Designing a minibinder against a DUF4296 domain-containing protein

The target is a DUF4296 domain-containing protein from Bacteroidota.

Target sequence: MCVKFPLKYLLYSIILLLLACGGKDKAAERPAYLMDEDTFISILIELHLADAMIEIEKTPKDSAMIRVAAFQKQTLKSHDVTLLEYEKTFKYYKDNPERFEKLYDKLFQKINILESELNN

Starting binder sequence: MEEVLKELRELYKEYGLSEEAYQAGVEIFKEAAKTGTFPEKLAEFISSFFRGLSEKGSSSSSIKDALRILKSLLKIFRKFWKAVKQ

All structures and outcomes described here are predictions from a model, and none has been checked by experiment.

The starting design is the initial reference, and the first variant makes L74V and R78Y in its helix 4. L74 rests against target Y104 and L107, while R78 forms a salt bridge with target D105. The prediction is essentially unchanged, so the reference stays. V74 keeps only L107, but Y78 lies against target E101 and Y104 and hydrogen-bonds to D105, so the ring may cover what valine gives up.

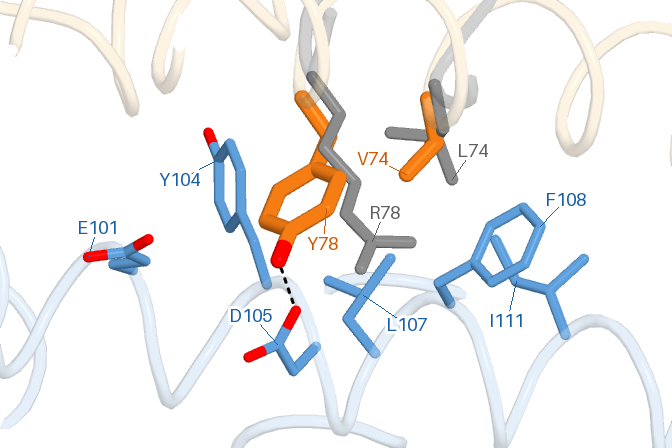
R78Y and L74V near target E101, Y104, D105 and L107, with old side chains gray, new ones orange and target residues blue. In every panel, a dashed line is a polar contact in that particular model; the description keeps to bonds found in a majority of the models.

The next variant pairs T37N, at a loop position with no steady target contact, with W81M in helix 4, where tryptophan meets target P97, F100 and E101. It comes out ahead in the prediction and becomes the reference. N37 reaches target K94, M81 touches F100 and Y104, and binder F38 moves against P97 and F100, although binder E40 loses its salt bridge to K94. Flexible methionine may let this end settle closer, but neither edit is tested alone.

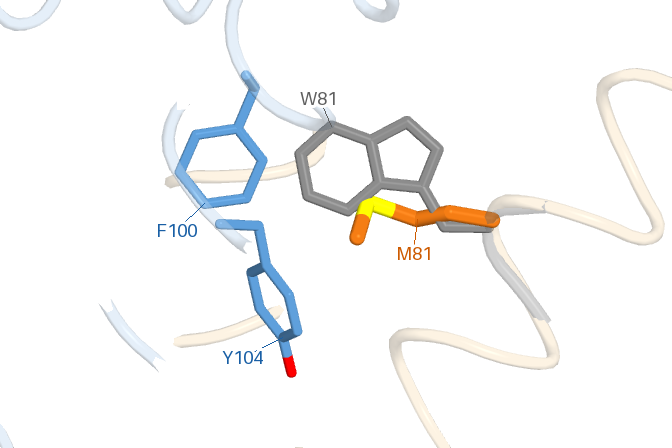
W81M beside target F100 and Y104, with the old binder laid onto the new pose.

A43F in helix 3 now comes with A66M, R78Q and K85L in helix 4. A43 only grazes target H48, and A66 scarcely reaches target L49, M53 and I56. R78 touches target Y104 and pairs with D105, while K85 touches E98 and pairs with E101. The calculation strongly favors this variant, and all four edits are carried forward. F43 nestles among target L44, L47, H48 and F90, and M66 meets A52 and M53. Q78 hydrogen-bonds to E101, and L85 lies along P97, E98 and E101. Filling nonpolar space probably outweighs the lost salt bridges, though the credit belongs to the group.

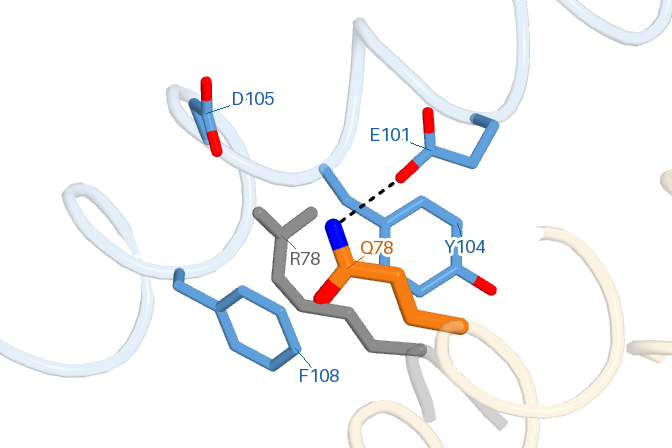
R78Q among target E101, Y104, D105 and F108.

N37D places a negative charge on the loop residue that leans on target K94. The variant is level with the reference by the score and is not kept. D37 does form a salt bridge with K94, but such a pair may gain little over what both charges get from water.

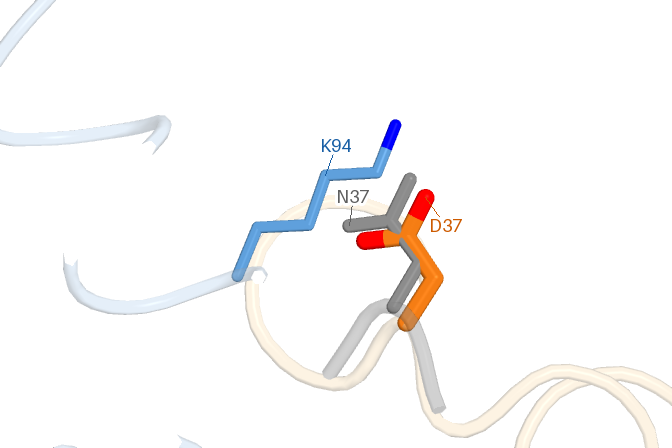
N37D next to target K94.

P39F replaces a helix 3 proline that sits among target F90, Y93, K94 and F100. The predicted effect is strongly negative. F39 retains those neighbors and adds target F40 and L44, while binder N37 loses K94. The site probably suits a compact residue, and a large ring may push the surrounding interface out of place.

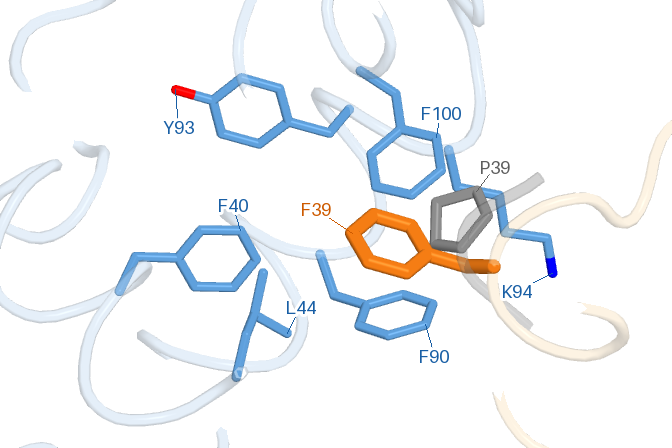
P39F with target F40, L44, F90, Y93, K94 and F100.

In helix 4, I63V and L74M alter residues that touch, respectively, target L118 and the group of Y104, L107 and F108. The calculation shows no clear preference, and the reference stands. V63 still meets L118, and M74 exchanges L107 for target H48. Both edits preserve nonpolar character, which may be what matters here.

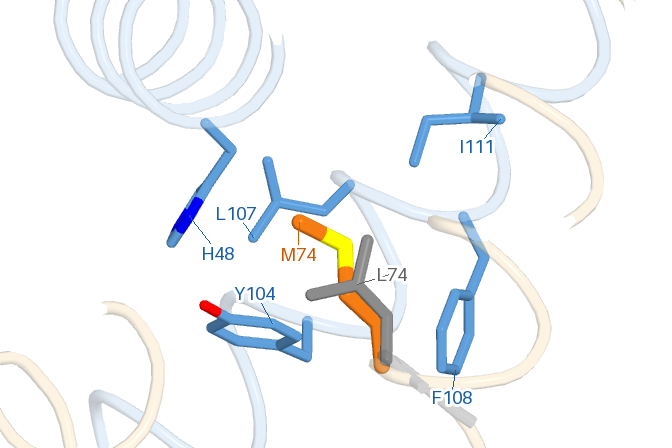
L74M near target H48, Y104, L107 and F108.

E40R and F43L both fall in helix 3, where E40 lies against target F90 and F43 contacts target L44, L47, H48 and F90. This variant falls far behind in the prediction. R40 hardly reaches F90, and L43 loses L44 and L47. A less well filled pocket is a plausible cause, but the charge reversal could also contribute.

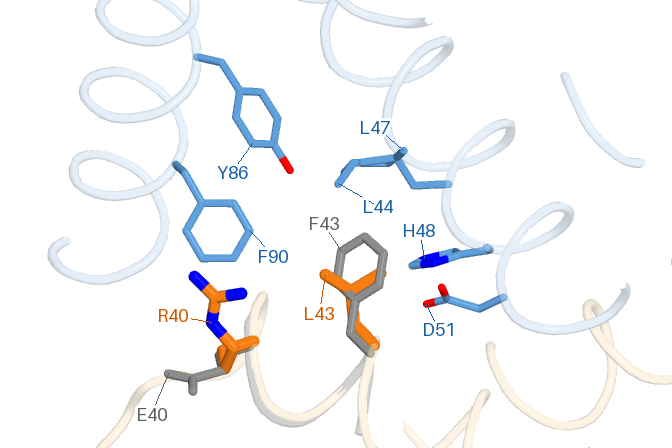
F43L and E40R near target L44, L47, H48 and F90.

S47D changes a helix 3 serine that only brushes target D51 and E55. The variant underperforms in silico. D47 presses against D51, and repulsion between the carboxylates is the likely cost.

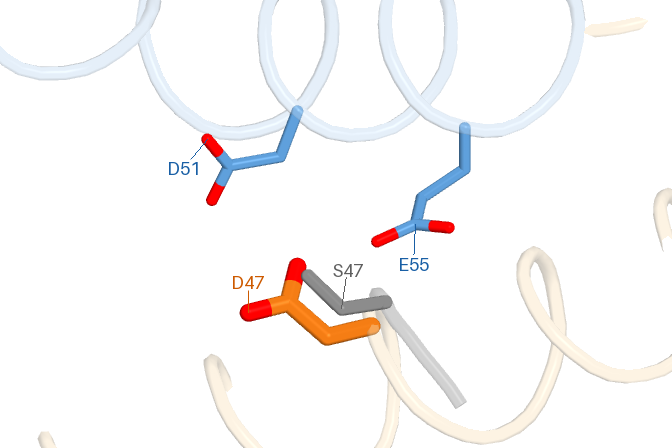
S47D facing target D51 and E55.

L67Q puts an amide in helix 4, where leucine contacts target L49, L114 and E115. The result is inferior by the score. Q67 keeps L49 and reaches L118 but loses L114 and E115. A polar group is probably poorly compensated for leaving water in these leucine-rich surroundings.

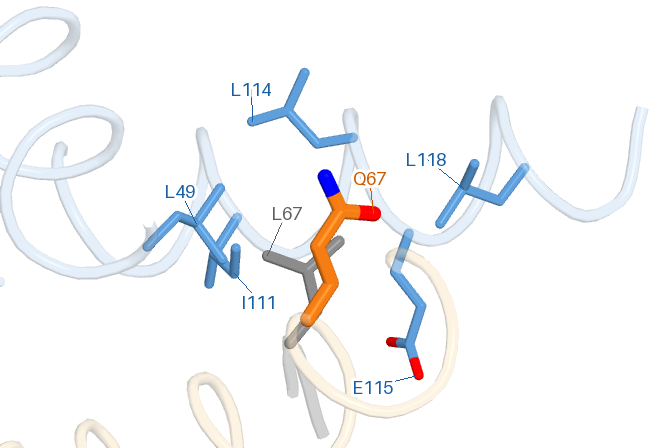
L67Q among target L49, L114, E115 and L118.

With S54D, the edit falls on a helix 3 serine that hydrogen-bonds to the backbone of target E55 and touches K58. The calculation disfavors it. D54 remains against both residues but loses the hydrogen bond and makes no salt bridge with K58. A negative charge beside E55 is probably unwelcome.

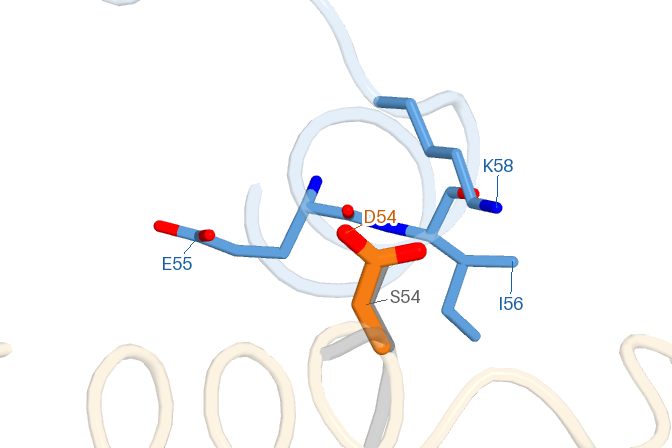
S54D beside target E55, I56 and K58.

L67F returns to the leucine that contacts target L49, L114 and E115. Its predicted effect is negative. F67 keeps these partners and adds I111 and L118, but binder K71 loses target F108, and binder K82 loses its salt bridge to E101. The ring may displace helix 4. Together with L67Q, this suggests that both size and nonpolar character matter here.

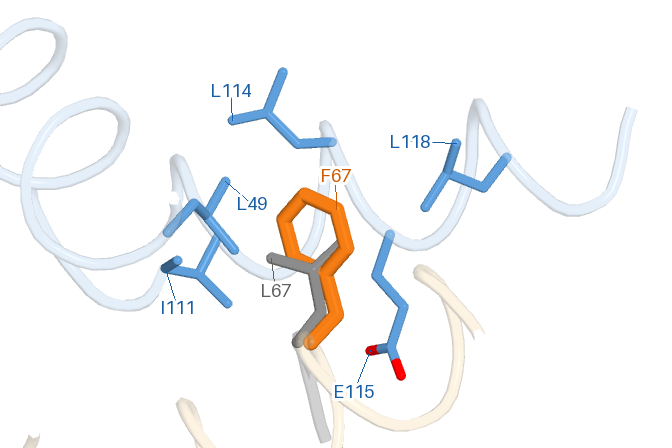
L67F among target L49, I111, L114, E115 and L118.

G36K and S54A change a loop glycine that skims target K94 and P97, and the serine bonded to the backbone of target E55. The variant comes out about even in the prediction and is set aside. K36 touches P97, while A54 meets target I56 and K58 and bonds to K58 through the backbone. Unless K36 masks a loss, the serine hydroxyl is dispensable, which points to charge or size as the trouble with aspartate.

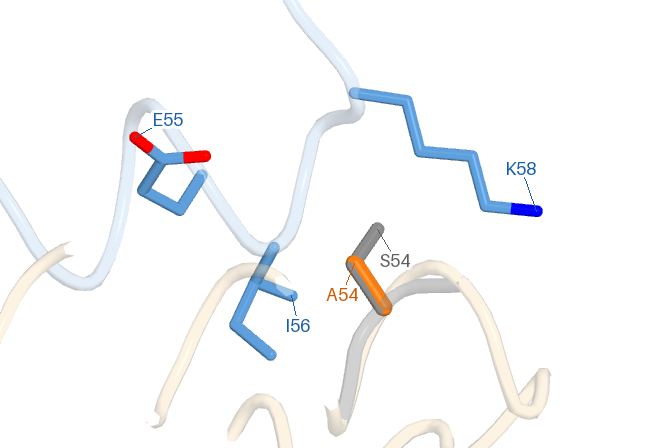
S54A beside target E55, I56 and K58.

L85E makes an acid of the helix 4 leucine lying along target P97, E98 and E101. The variant comes out behind in the prediction. E85 hydrogen-bonds to the backbone of E98 but leaves P97 and sits close to E101, which loses its bonds to binder Q78 and K82. Repulsion probably disturbs this polar network.

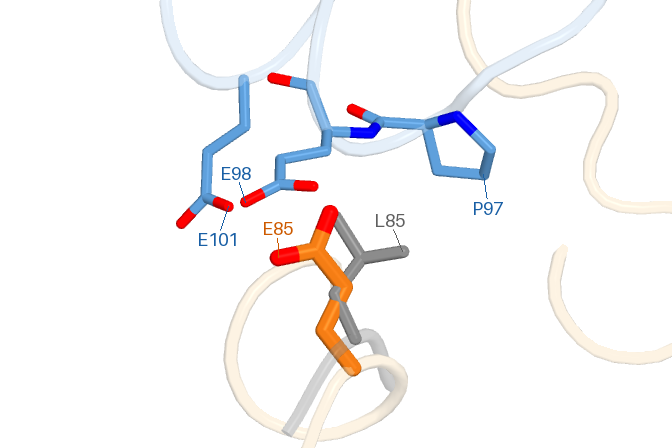
L85E near target P97, E98 and E101.

L42G removes a helix 3 side chain that contacts target H48 and F100. The variant outperforms the reference in silico and replaces it. G42 has almost no contact with H48, but binder I63 gains target I14, L67 gains I111 and F77 gains Y104, while some other contacts lapse. Glycine usually destabilizes a helix, and the local contacts do not explain the gain. The vacated space may let the binder reseat itself.

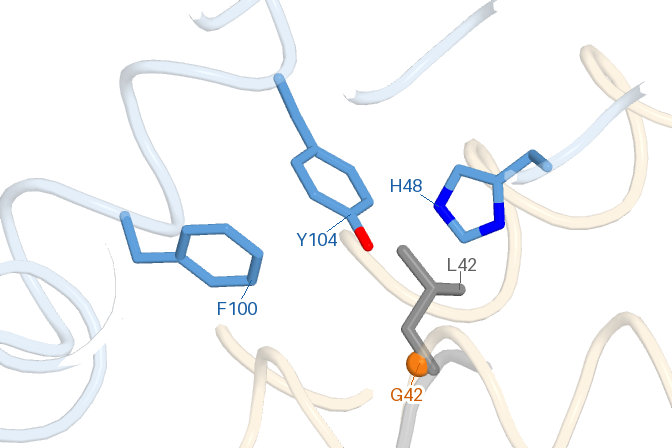
L42G near target H48, F100 and Y104.

L74M is now tried alone, at a leucine that touches target Y104 and F108 in the new reference. The predicted effect is neutral, and leucine stays. M74 adds target H48 and L107, while binder M66 loses target I56. The position again appears tolerant of a similar nonpolar side chain.

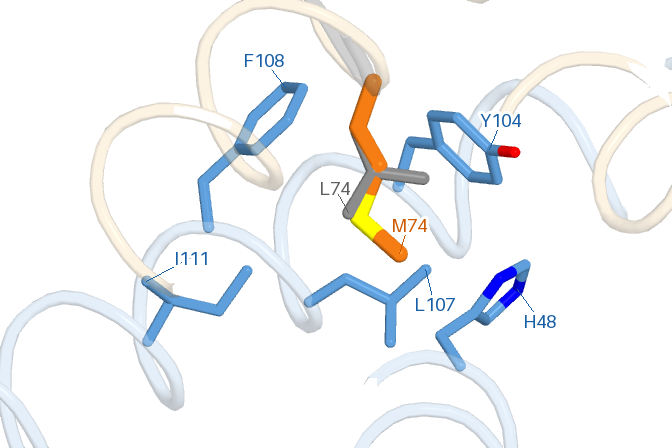
L74M with target H48, Y104, L107 and F108.

Another variant combines F43V in helix 3 with I63M, L70F and L74P in helix 4. On the target, F43 contacts L44, L47, H48 and F90, and I63 meets L10, I14 and L118. L70 touches H48, L49 and I111, and L74 touches Y104 and F108. The combination is far inferior by the score. V43 retains only H48 and M63 only L118, while F70 adds target I45 and P74 trades F108 for L107. The emptied pocket at binder position 43 and a proline within a helix are both likely liabilities, but their effects cannot be separated.

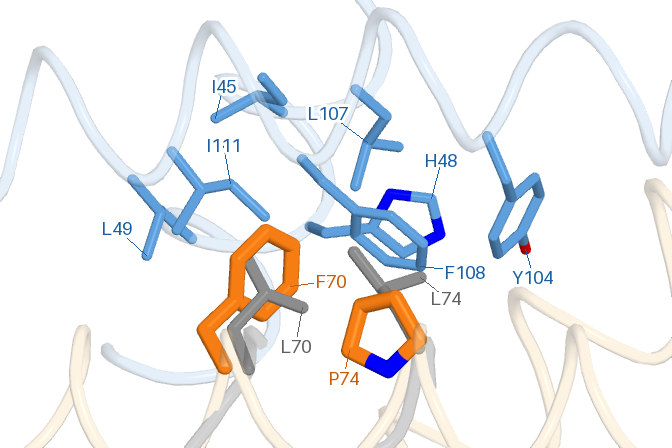
L70F and L74P near target I45, H48, L49, Y104, L107, F108 and I111.

F43A and M81W restore two starting residues, replacing the phenylalanine among target L44, L47, H48 and F90 and the methionine against target F100, E101 and Y104. The variant is disfavored by the calculation. A43 makes only faint contact with H48. W81 adds P97, but binder F38 loses P97 and F100, and N37 loses K94. The pocket is left vacant and tryptophan may crowd out F38, so either edit could be responsible.

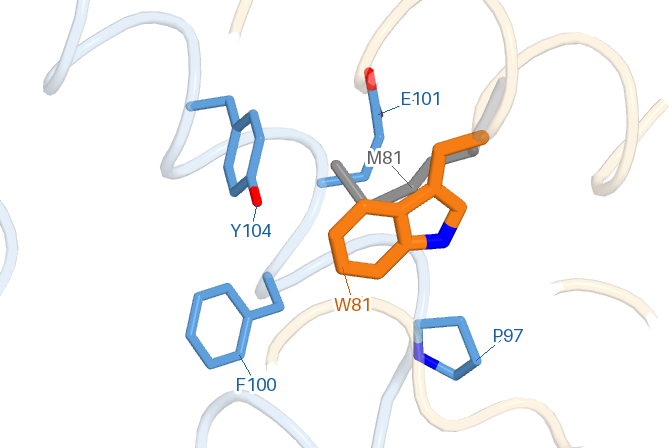
M81W among target P97, F100, E101 and Y104.

The best design overall is therefore the L42G variant, which also carries T37N, A43F, A66M, R78Q, W81M and K85L. It comes out far ahead of the start in the prediction, and its interface is modelled with confidence.

Final binder sequence: MEEVLKELRELYKEYGLSEEAYQAGVEIFKEAAKTGNFPEKGFEFISSFFRGLSEKGSSSSSIKDMLRILKSLLKIFQKFMKAVLQ

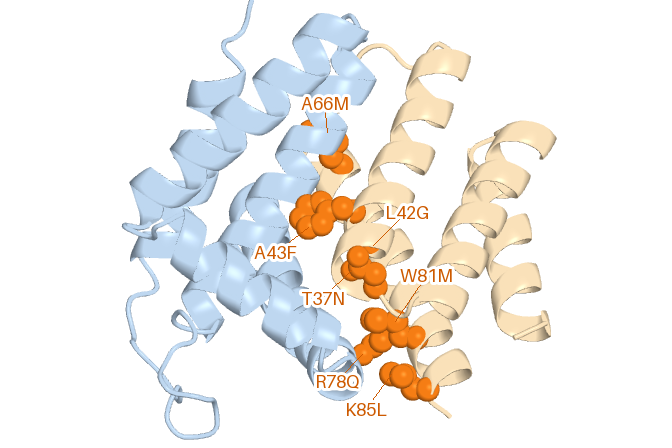
The final complex, with the target pale blue, the binder pale orange and side chains that differ from the start shown as orange spheres.

Against this target, the predictions favor a largely nonpolar interface on binder helices 3 and 4, with side chains matched in size to their sites. They favor compact proline at 39 against target F90, Y93 and F100, leucine at 67 against L49 and L114, and glycine over leucine at 42. Phenylalanine at 43, among target L44, L47, H48 and F90, also appears important: every variant removing it falls behind, though always with other edits. M66, M81 and L85 supply further nonpolar contact in the favored designs, and position 74 accepts leucine or methionine.

In the final model, the polar contacts include binder R51 with target E55, K71 with E115, and Q78 and K82 with E101. Small, uncharged residues suit binder positions 47 and 54. The predictions argue against acids at 47, 54 and 85, which face acidic target residues, against phenylalanine at 39 or 67, and against glutamine at 67. An added contact or salt bridge does not by itself improve predicted binding.